Target, an EndoU domain-containing protein from Streptomyces europaeiscabiei: MIHGDRTGGGHKWPGQPGKTVFPRGWDTDKILDGIADVATSPNSVRTQQTGRAGALYTRNGDPSRWKVEGVVDGVNIRVIYEPATDRIVTGFPYQP

Starting nanobody, numbered sequentially along its chain: QVQLQESGGGLEQPGGSLRLSCATSGVRGLPRRMGWYRQAPGKQRELVATFHLFLPPEYADFVEGRFTISRDNAKNTVYLQMNGLRPEDTAVYYCHALTLNGRTLKFEDYWGQGTQVTVSS

Structure prediction before any mutation:
């Protein structure tokens, strides 16, 4: 994918229009480490975004998505996670 | 490289107790799932108990409140306290972890070598 990566594409400096950008000094390995740290930290804040509370799938049959948020080296990172399939959909920096 | 090392198995009498330990190394953060499976001779491997990162622990129905899973994050170790042991609990007990590969951002299964639990009939 010429514009995508494990962050959903366009979040690595210099970024793409309309997308938040990780700091310029964050290479791909640093970005992946940050996403992995947020996804697996007990301190991350987890919020179900789709589907009924506790449901693995929405009414349309799509995997429910969770927002998992934490801070790594001063950067706020949001990870989108699907528990039905144990899939990390994307991760990106955000402004709280 | 992820490694899981079980200990604490052994021979016990019915009604007795054992505490199994599983130490982990090479795991990033907390595993998505981590716990215990067992396999008796001629039977399929079956879940006993597991932690979930975001959900309460899960126990198989046959546990019937006799076993308790716990975790010591400082030691990267998960325990299974087994009380009220029965002859049908005789099996090899395997530690299992579903953990994140930080390079691929995919969850991967890992297994220990197993520890024998024998409950005399």
């Amino acid at each position: 994918m010429i514009h995508g990566d494990r962050t959903g594409g366009g979040h690595k400096w210099p970024g793409q229009p309309g997308k938040t950008v990780f700091p310029r000094g964050w290479d791909t390995d640093k970005i992946l480490d940050g996403i992995a740290d947020v996804a697996t930290s007990p301190n991350s804040v987890r919020t179900q975004q789709t589907g009924r509370a506790g449901a693995l799938y929405t009414r349309n049959g799509d995997p429910s998505r969770w927002k998992v948020e934490g801070v790594v080296d001063g950067v706020n990172i949001r990870v989108i996670y699907e528990p039905a399939t144990d899939r990390i959909v994307t991760g990106f920096p955000y402004q709280p | 490289q992820v490694q899981l090392q079980e200990s604490g198995g052994g021979l016990e009498q019915p009604g007795g107790s054992l505490r199994l330990s599983c130490a982990t190394s090479g795991v990033r953060g907390l595993p998505r799932r981590m716990g215990w499976y067992r396999q008796a001779p001629g039977k399929q491997r079956e879940l006993v108990a597991t932690f979930h990162l975001f959900l309460p622990p899960e126990y198989a129905d046959f546990v019937e409140g006799r076993f308790t899973i716990s975790r010591d994050n400082a030691k990267n170790t998960v325990y299974l306290q087994m009380n009220g042991l029965r002859p049908e609990d005789t099996a090899v007990y395997y530690c299992h972890a579903l953990t994140l590969n930080g390079r691929t951002l995919k969850f991967e299964d890992y297994w220990g070598q197993g520890t024998q639990v024998t409950v005399s009939s």

None of these binders was made or tested, and all structures and binding effects are computed predictions.

## Variant 1: R32E

Our model estimated that R32E, in CDR1, boosted binding. The arginine had hydrogen-bonded to target Y81 and formed a salt bridge with D86, whereas the glutamate only rested against Y81 here. Elsewhere, binder R28 reached target T40 as L53 left it, and binder L55 met target W66. These contacts did not readily explain the gain, but the variant became the parent.

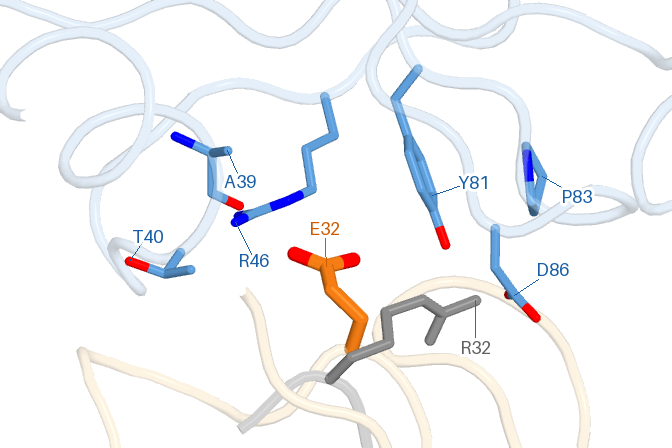
R32E near target Y81 and D86, with the old side chain gray, the new one orange and target residues blue. In every panel, a dashed line is a polar contact in that particular model; the discussion ignores those that don't recur across predictions.

## Variant 2: L105F

Judged against the parent, L105F greatly diminished predicted binding. This CDR3 leucine lay on a hydrophobic patch formed by the target's helical L32, I35 and A36 and strand residue I88. Phenylalanine touched the same residues, while binder L55 lost target W66. The patch probably accommodated a branched aliphatic chain better than a larger, rigid ring. Leucine stayed.

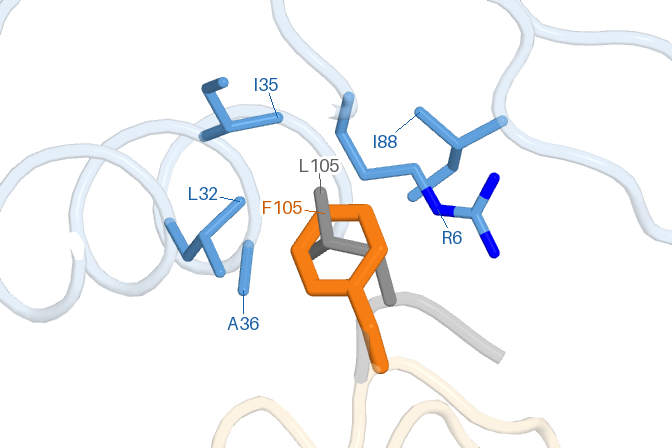
L105F with target L32, I35, A36 and I88.

## Variant 3: L100A

L100A, also in CDR3, appeared highly detrimental to modelled binding. Leucine had covered A36 and T40 on the target helix, but alanine only grazed T40 and I88. The shorter side chain likely left that surface poorly buried. Binder R103 gained contacts with target D29 and D33, including a salt bridge to the latter, without making up the loss, and the parent was kept.

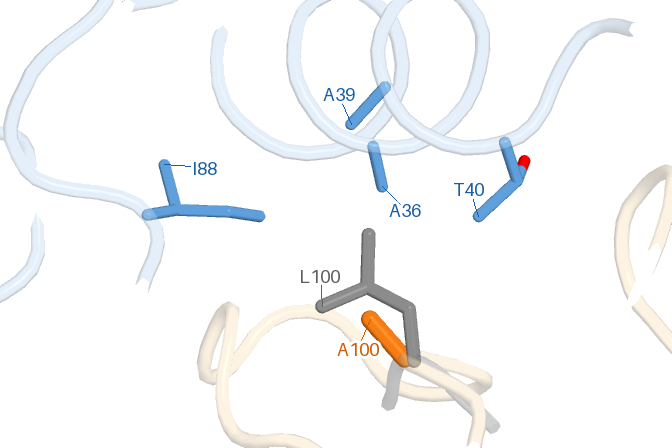
L100A with target A36, T40 and I88.

## Variant 4: G102R

Our model estimated that G102R left binding essentially unchanged. The CDR3 glycine had hardly reached the target helix, whereas arginine lay against A36 and formed salt bridges with D33 and D37. However, binder R28 lost its packing on target A36 and T40, and binder L30 its backbone hydrogen bond to T40. R28 already used the same aspartates, so the arginines may have competed. The substitution was not kept.

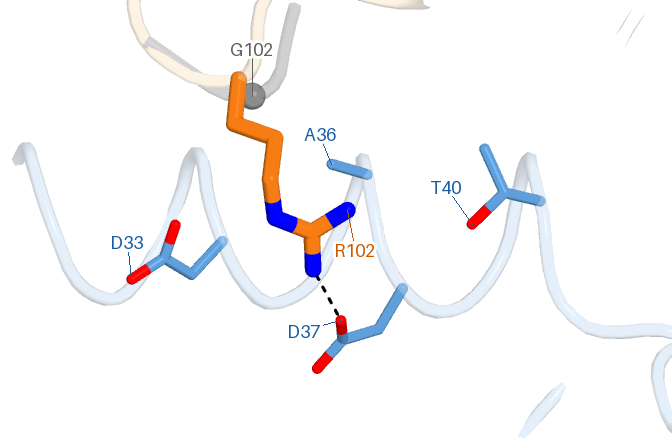
G102R with target D33, A36, D37 and T40.

## Variant 5: L105Y

Relative to the parent, L105Y sharply reduced predicted binding. Tyrosine still touched target L32 and A36 and hydrogen-bonded to D33, but gave up the leucine's contacts with I35 and I88. As with phenylalanine, the ring seemed a poor fit, and an added polar bond did not rescue it. The parent stood.

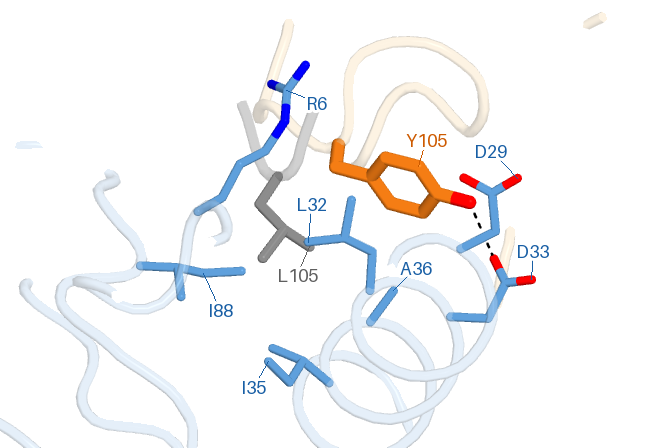
L105Y with target L32, D33, I35, A36 and I88.

## Variant 6: F107D

F107D appeared very damaging to computed binding and was dropped. The CDR3 phenylalanine had spread across target Y81, D86, R87 and I88, all on strands. Aspartate retained only D86, bringing like charges together. Lost nonpolar burial and electrostatic repulsion probably both contributed.

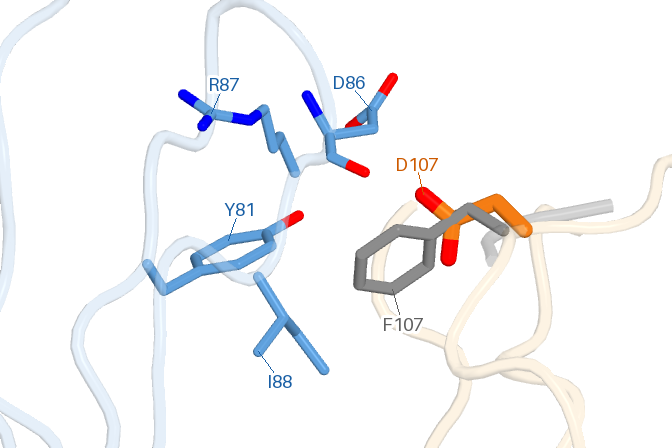
F107D with target Y81, D86, R87 and I88.

## Variant 7: F54V

Our model estimated that F54V, in CDR2, strengthened binding. Phenylalanine had lain against target R46, W66 and Y81. Valine kept R46 and W66 and touched P83 in place of Y81, while the neighbouring binder L55 moved from target W66 to L56. The smaller side chain may have let the loop settle more comfortably. This variant, carrying R32E+F54V, became the parent.

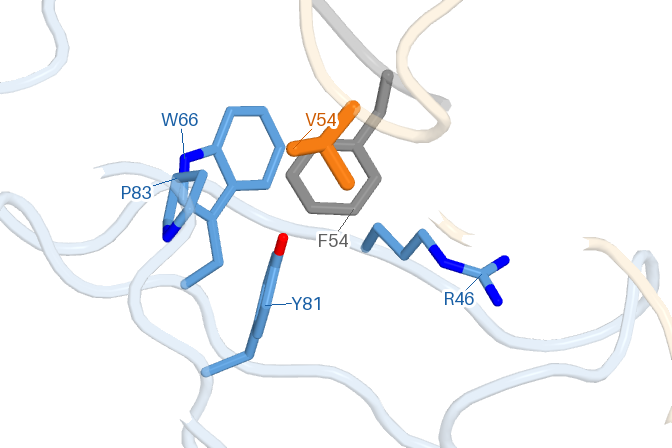
F54V with target R46, W66, Y81 and P83.

## Variant 8: R28K+E32M+G102H

Judged against the parent, R28K+E32M+G102H improved predicted binding. In CDR1, lysine preserved the salt bridges to target D33 and D37 but shed the arginine's packing on A36 and T40. Methionine stayed on target Y81, without the hydrogen bond that glutamate had made in the latest parent model. Histidine filled the space left by glycine, packing against target A36 and D37 and hydrogen-bonding to both aspartates.

A largely neutral histidine might share this acidic patch more easily than a second cation, but the gain could not be assigned to any one substitution. All three were carried forward.

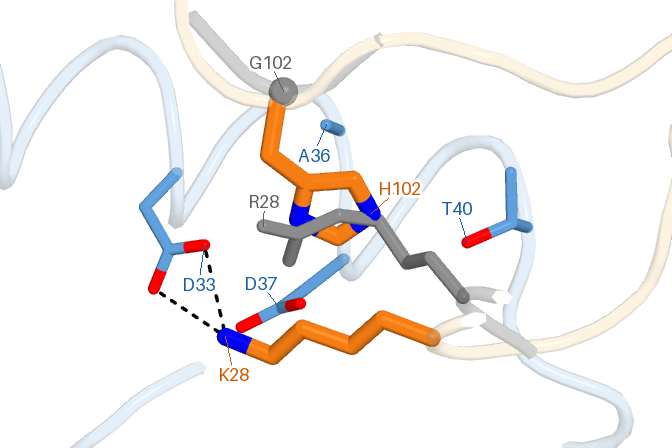
R28K and G102H with target D33, A36, D37 and T40.

## Variant 9: M32Y

M32Y appeared inconsequential for predicted binding. Tyrosine kept the methionine's contact with target Y81, extended to A39 and T40, and hydrogen-bonded to the A39 backbone. Binder V54 meanwhile lost target Y81 and P83, which may have offset the additions. Methionine was retained.

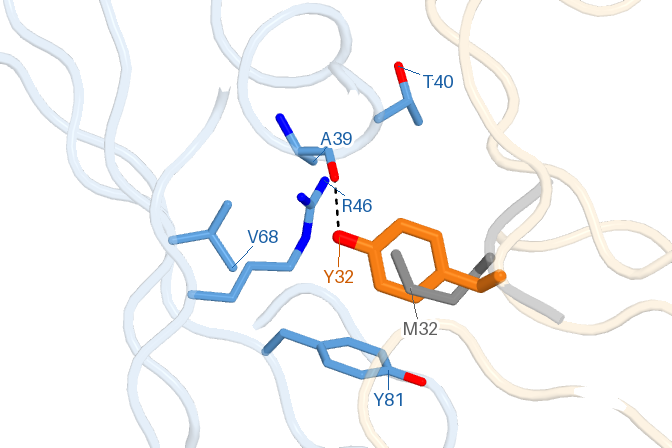
M32Y with target A39, T40 and Y81.

## Variant 10: R33K

Our model estimated that R33K made little difference to binding. The CDR1 arginine had formed a salt bridge with target D86, and lysine found no persistent partner. That ion pair evidently contributed little, as is common when water competes for the charges. The parent was unchanged.

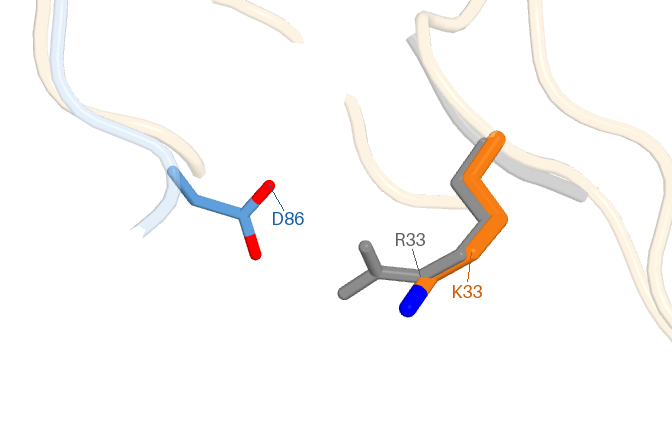
R33K with target D86.

## Variant 11: L105I

Compared with the parent, L105I gave about the same predicted binding. Leucine now lay on target M1, L32, I35 and A36, and isoleucine kept L32 and A36 while exchanging the others for I88. The patch seemed to care more about size and aliphatic character than about the branch point. Leucine remained.

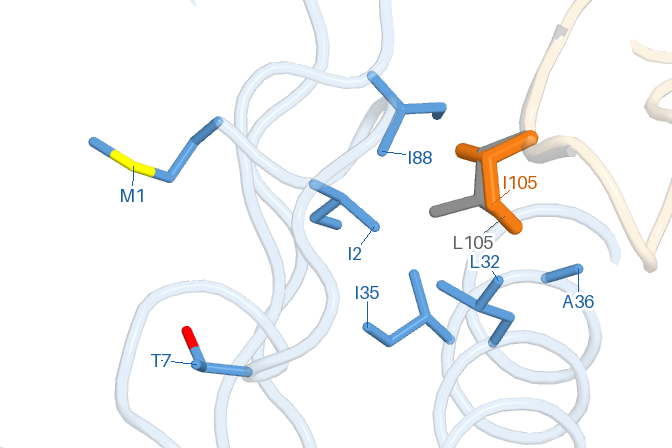
L105I with target M1, L32, I35, A36 and I88.

## Variant 12: L53W

L53W appeared neutral for modelled binding. The CDR2 leucine had touched only target R46, whereas tryptophan also covered T40, S41 and P42 and hydrogen-bonded to the A39 backbone. Next to it, binder H52 lost its packing and hydrogen bond with target Y81, so the larger ring may simply have traded one set of contacts for another. It was not adopted.

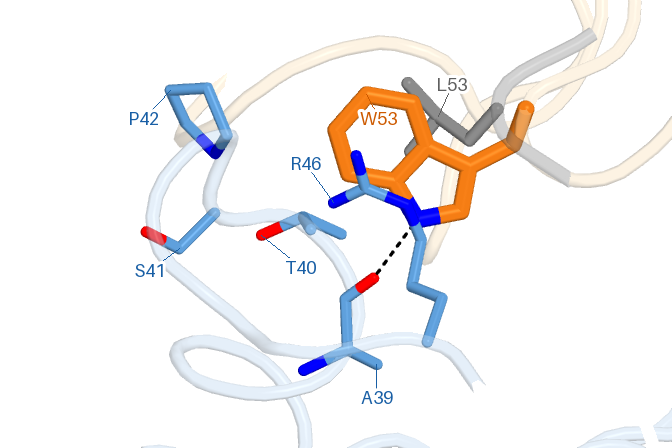
L53W with target A39, T40, S41, P42 and R46.

## Variant 13: G29L+M32F+F107Y

Our model estimated that G29L+M32F+F107Y weakened binding substantially. In CDR1, leucine reached target D37 and T40 where glycine had only brushed T40, and phenylalanine extended from Y81 to T40, D86 and I88. Tyrosine 107 hydrogen-bonded to the target backbone at D86 and I88 but no longer packed on Y81 or I88. Binder K28 lost its salt bridges, and H52 its hydrogen bond to target Y81.

The added bulk may have displaced useful interactions, though no substitution could be blamed individually. None was kept.

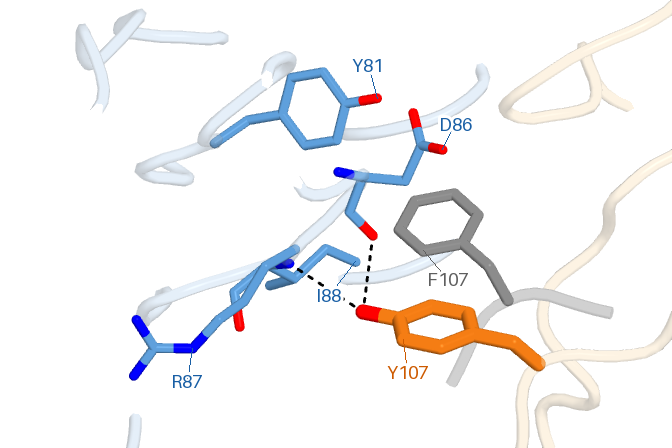
F107Y with target Y81, D86, R87 and I88.

## Variant 14: L30V+H102K+R103I

Against the parent, L30V+H102K+R103I lowered predicted binding. Valine preserved the CDR1 leucine's contacts with target T40 and P42. Lysine stayed on target A36 and formed a salt bridge with D37, but lost the histidine's bond to D33. Isoleucine gave up the arginine's salt bridge with target D29, and its backbone bonded to target R6. Poorer pairing with the acidic helix was a plausible cause, although the effects were not separable. The parent was retained.

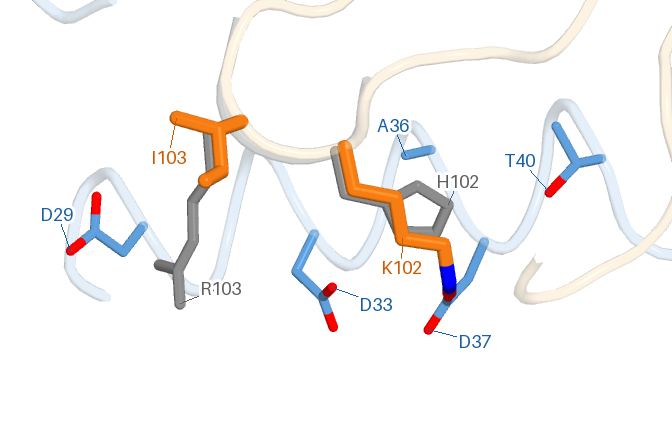
H102K and R103I with target D29, D33, A36 and D37.

## Variant 15: G29F+L55I+L105Q

G29F+L55I+L105Q appeared detrimental to predicted binding. Phenylalanine 29 spread over target D33, A36, D37 and T40, while binder K28 lost its salt bridge to D37 and L30 its backbone bond to T40. Isoleucine 55 kept target P83 but not L56, and glutamine 105 kept target M1 and L32 but not I35 or A36. Either crowding in CDR1 or a polar amide on the hydrophobic patch could have been responsible. The set was discarded.

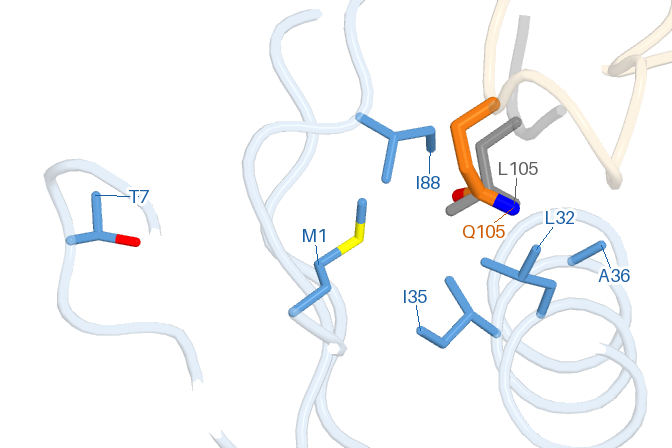
L105Q with target M1, L32, I35 and A36.

## Variant 16: L105F

Our model estimated that L105F diminished binding in this parent too, though less severely than before. Phenylalanine kept the leucine's contacts and added target I88. However, binder H52 left target Y81, and H102 exchanged its hydrogen bond to D33 for one to T40. The ring may have fitted only by shifting the rest of the interface, so leucine stayed.

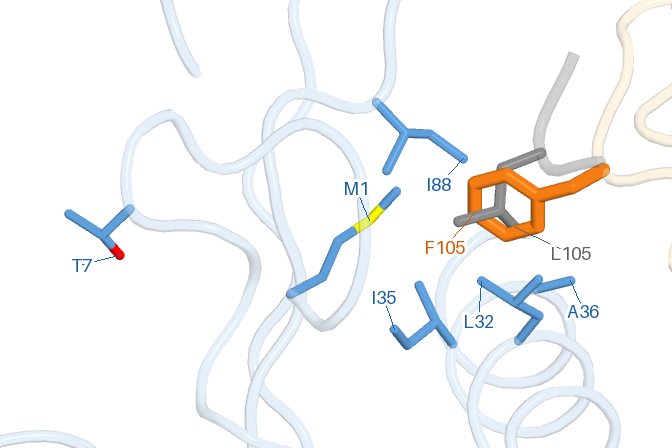
L105F with target M1, L32, I35, A36 and I88.

## Variant 17: L30F

Judged against the parent, L30F produced no appreciable change in predicted binding. Leucine had rested on target P42 and made a backbone-to-backbone hydrogen bond with T40, whereas phenylalanine only skimmed both. Binder L53 picked up T40, and H102 lost its bond to target D37. The CDR1 contact seemed dispensable or readily compensated, and the parent was kept.

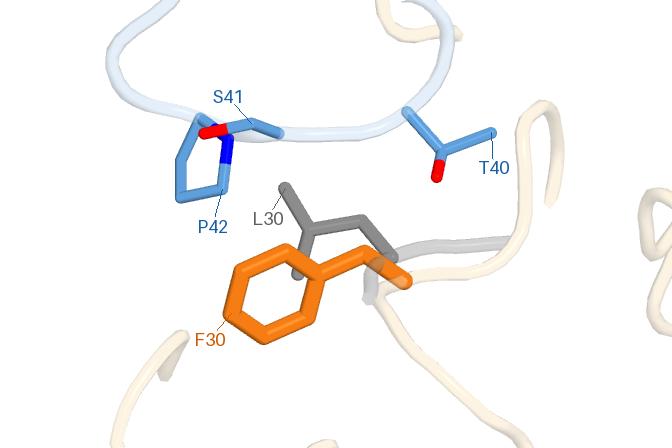
L30F with target T40 and P42.

## The resulting design

The best design was variant 8, which differed from the start by R28K+R32M+F54V+G102H. It was predicted to bind far better than the starting nanobody, with a confidently modelled interface.

Its sequence: QVQLQESGGGLEQPGGSLRLSCATSGVKGLPMRMGWYRQAPGKQRELVATFHLVLPPEYADFVEGRFTISRDNAKNTVYLQMNGLRPEDTAVYYCHALTLNHRTLKFEDYWGQGTQVTVSS

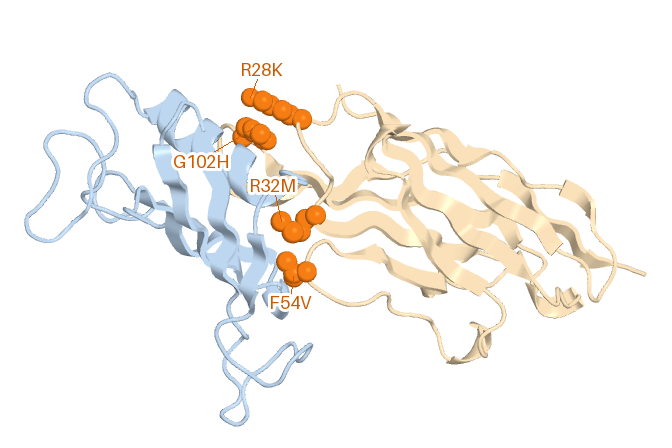
The final complex, with the target pale blue, the binder pale orange and side chains that differ from the start shown as orange spheres.

## What the predictions favored

Hydrophobic CDR3 residues carried the interface. The predictions favored leucine at binder position 100, over target A36, T40 and I88; leucine or isoleucine at 105, around target L32 and A36; and phenylalanine at 107, against target Y81 and I88. In CDR2, compact valine was preferred to phenylalanine at 54, beside target R46 and W66.

The best design met the target's acidic helix with K28 and H102 at D33 and D37, and with R103 at D29, although their individual contributions were not isolated. Binder positions 30, 32, 33 and 53 tolerated change, and extra contacts or salt bridges alone were no guarantee of better predicted binding.

The substitutions to avoid were alanine at 100, aromatic rings at 105 and an acid at 107 beside target D86. Bulky residues at binder position 29, glutamine at 105 and tyrosine at 107 were also suspect, but only as parts of unfavorable combinations.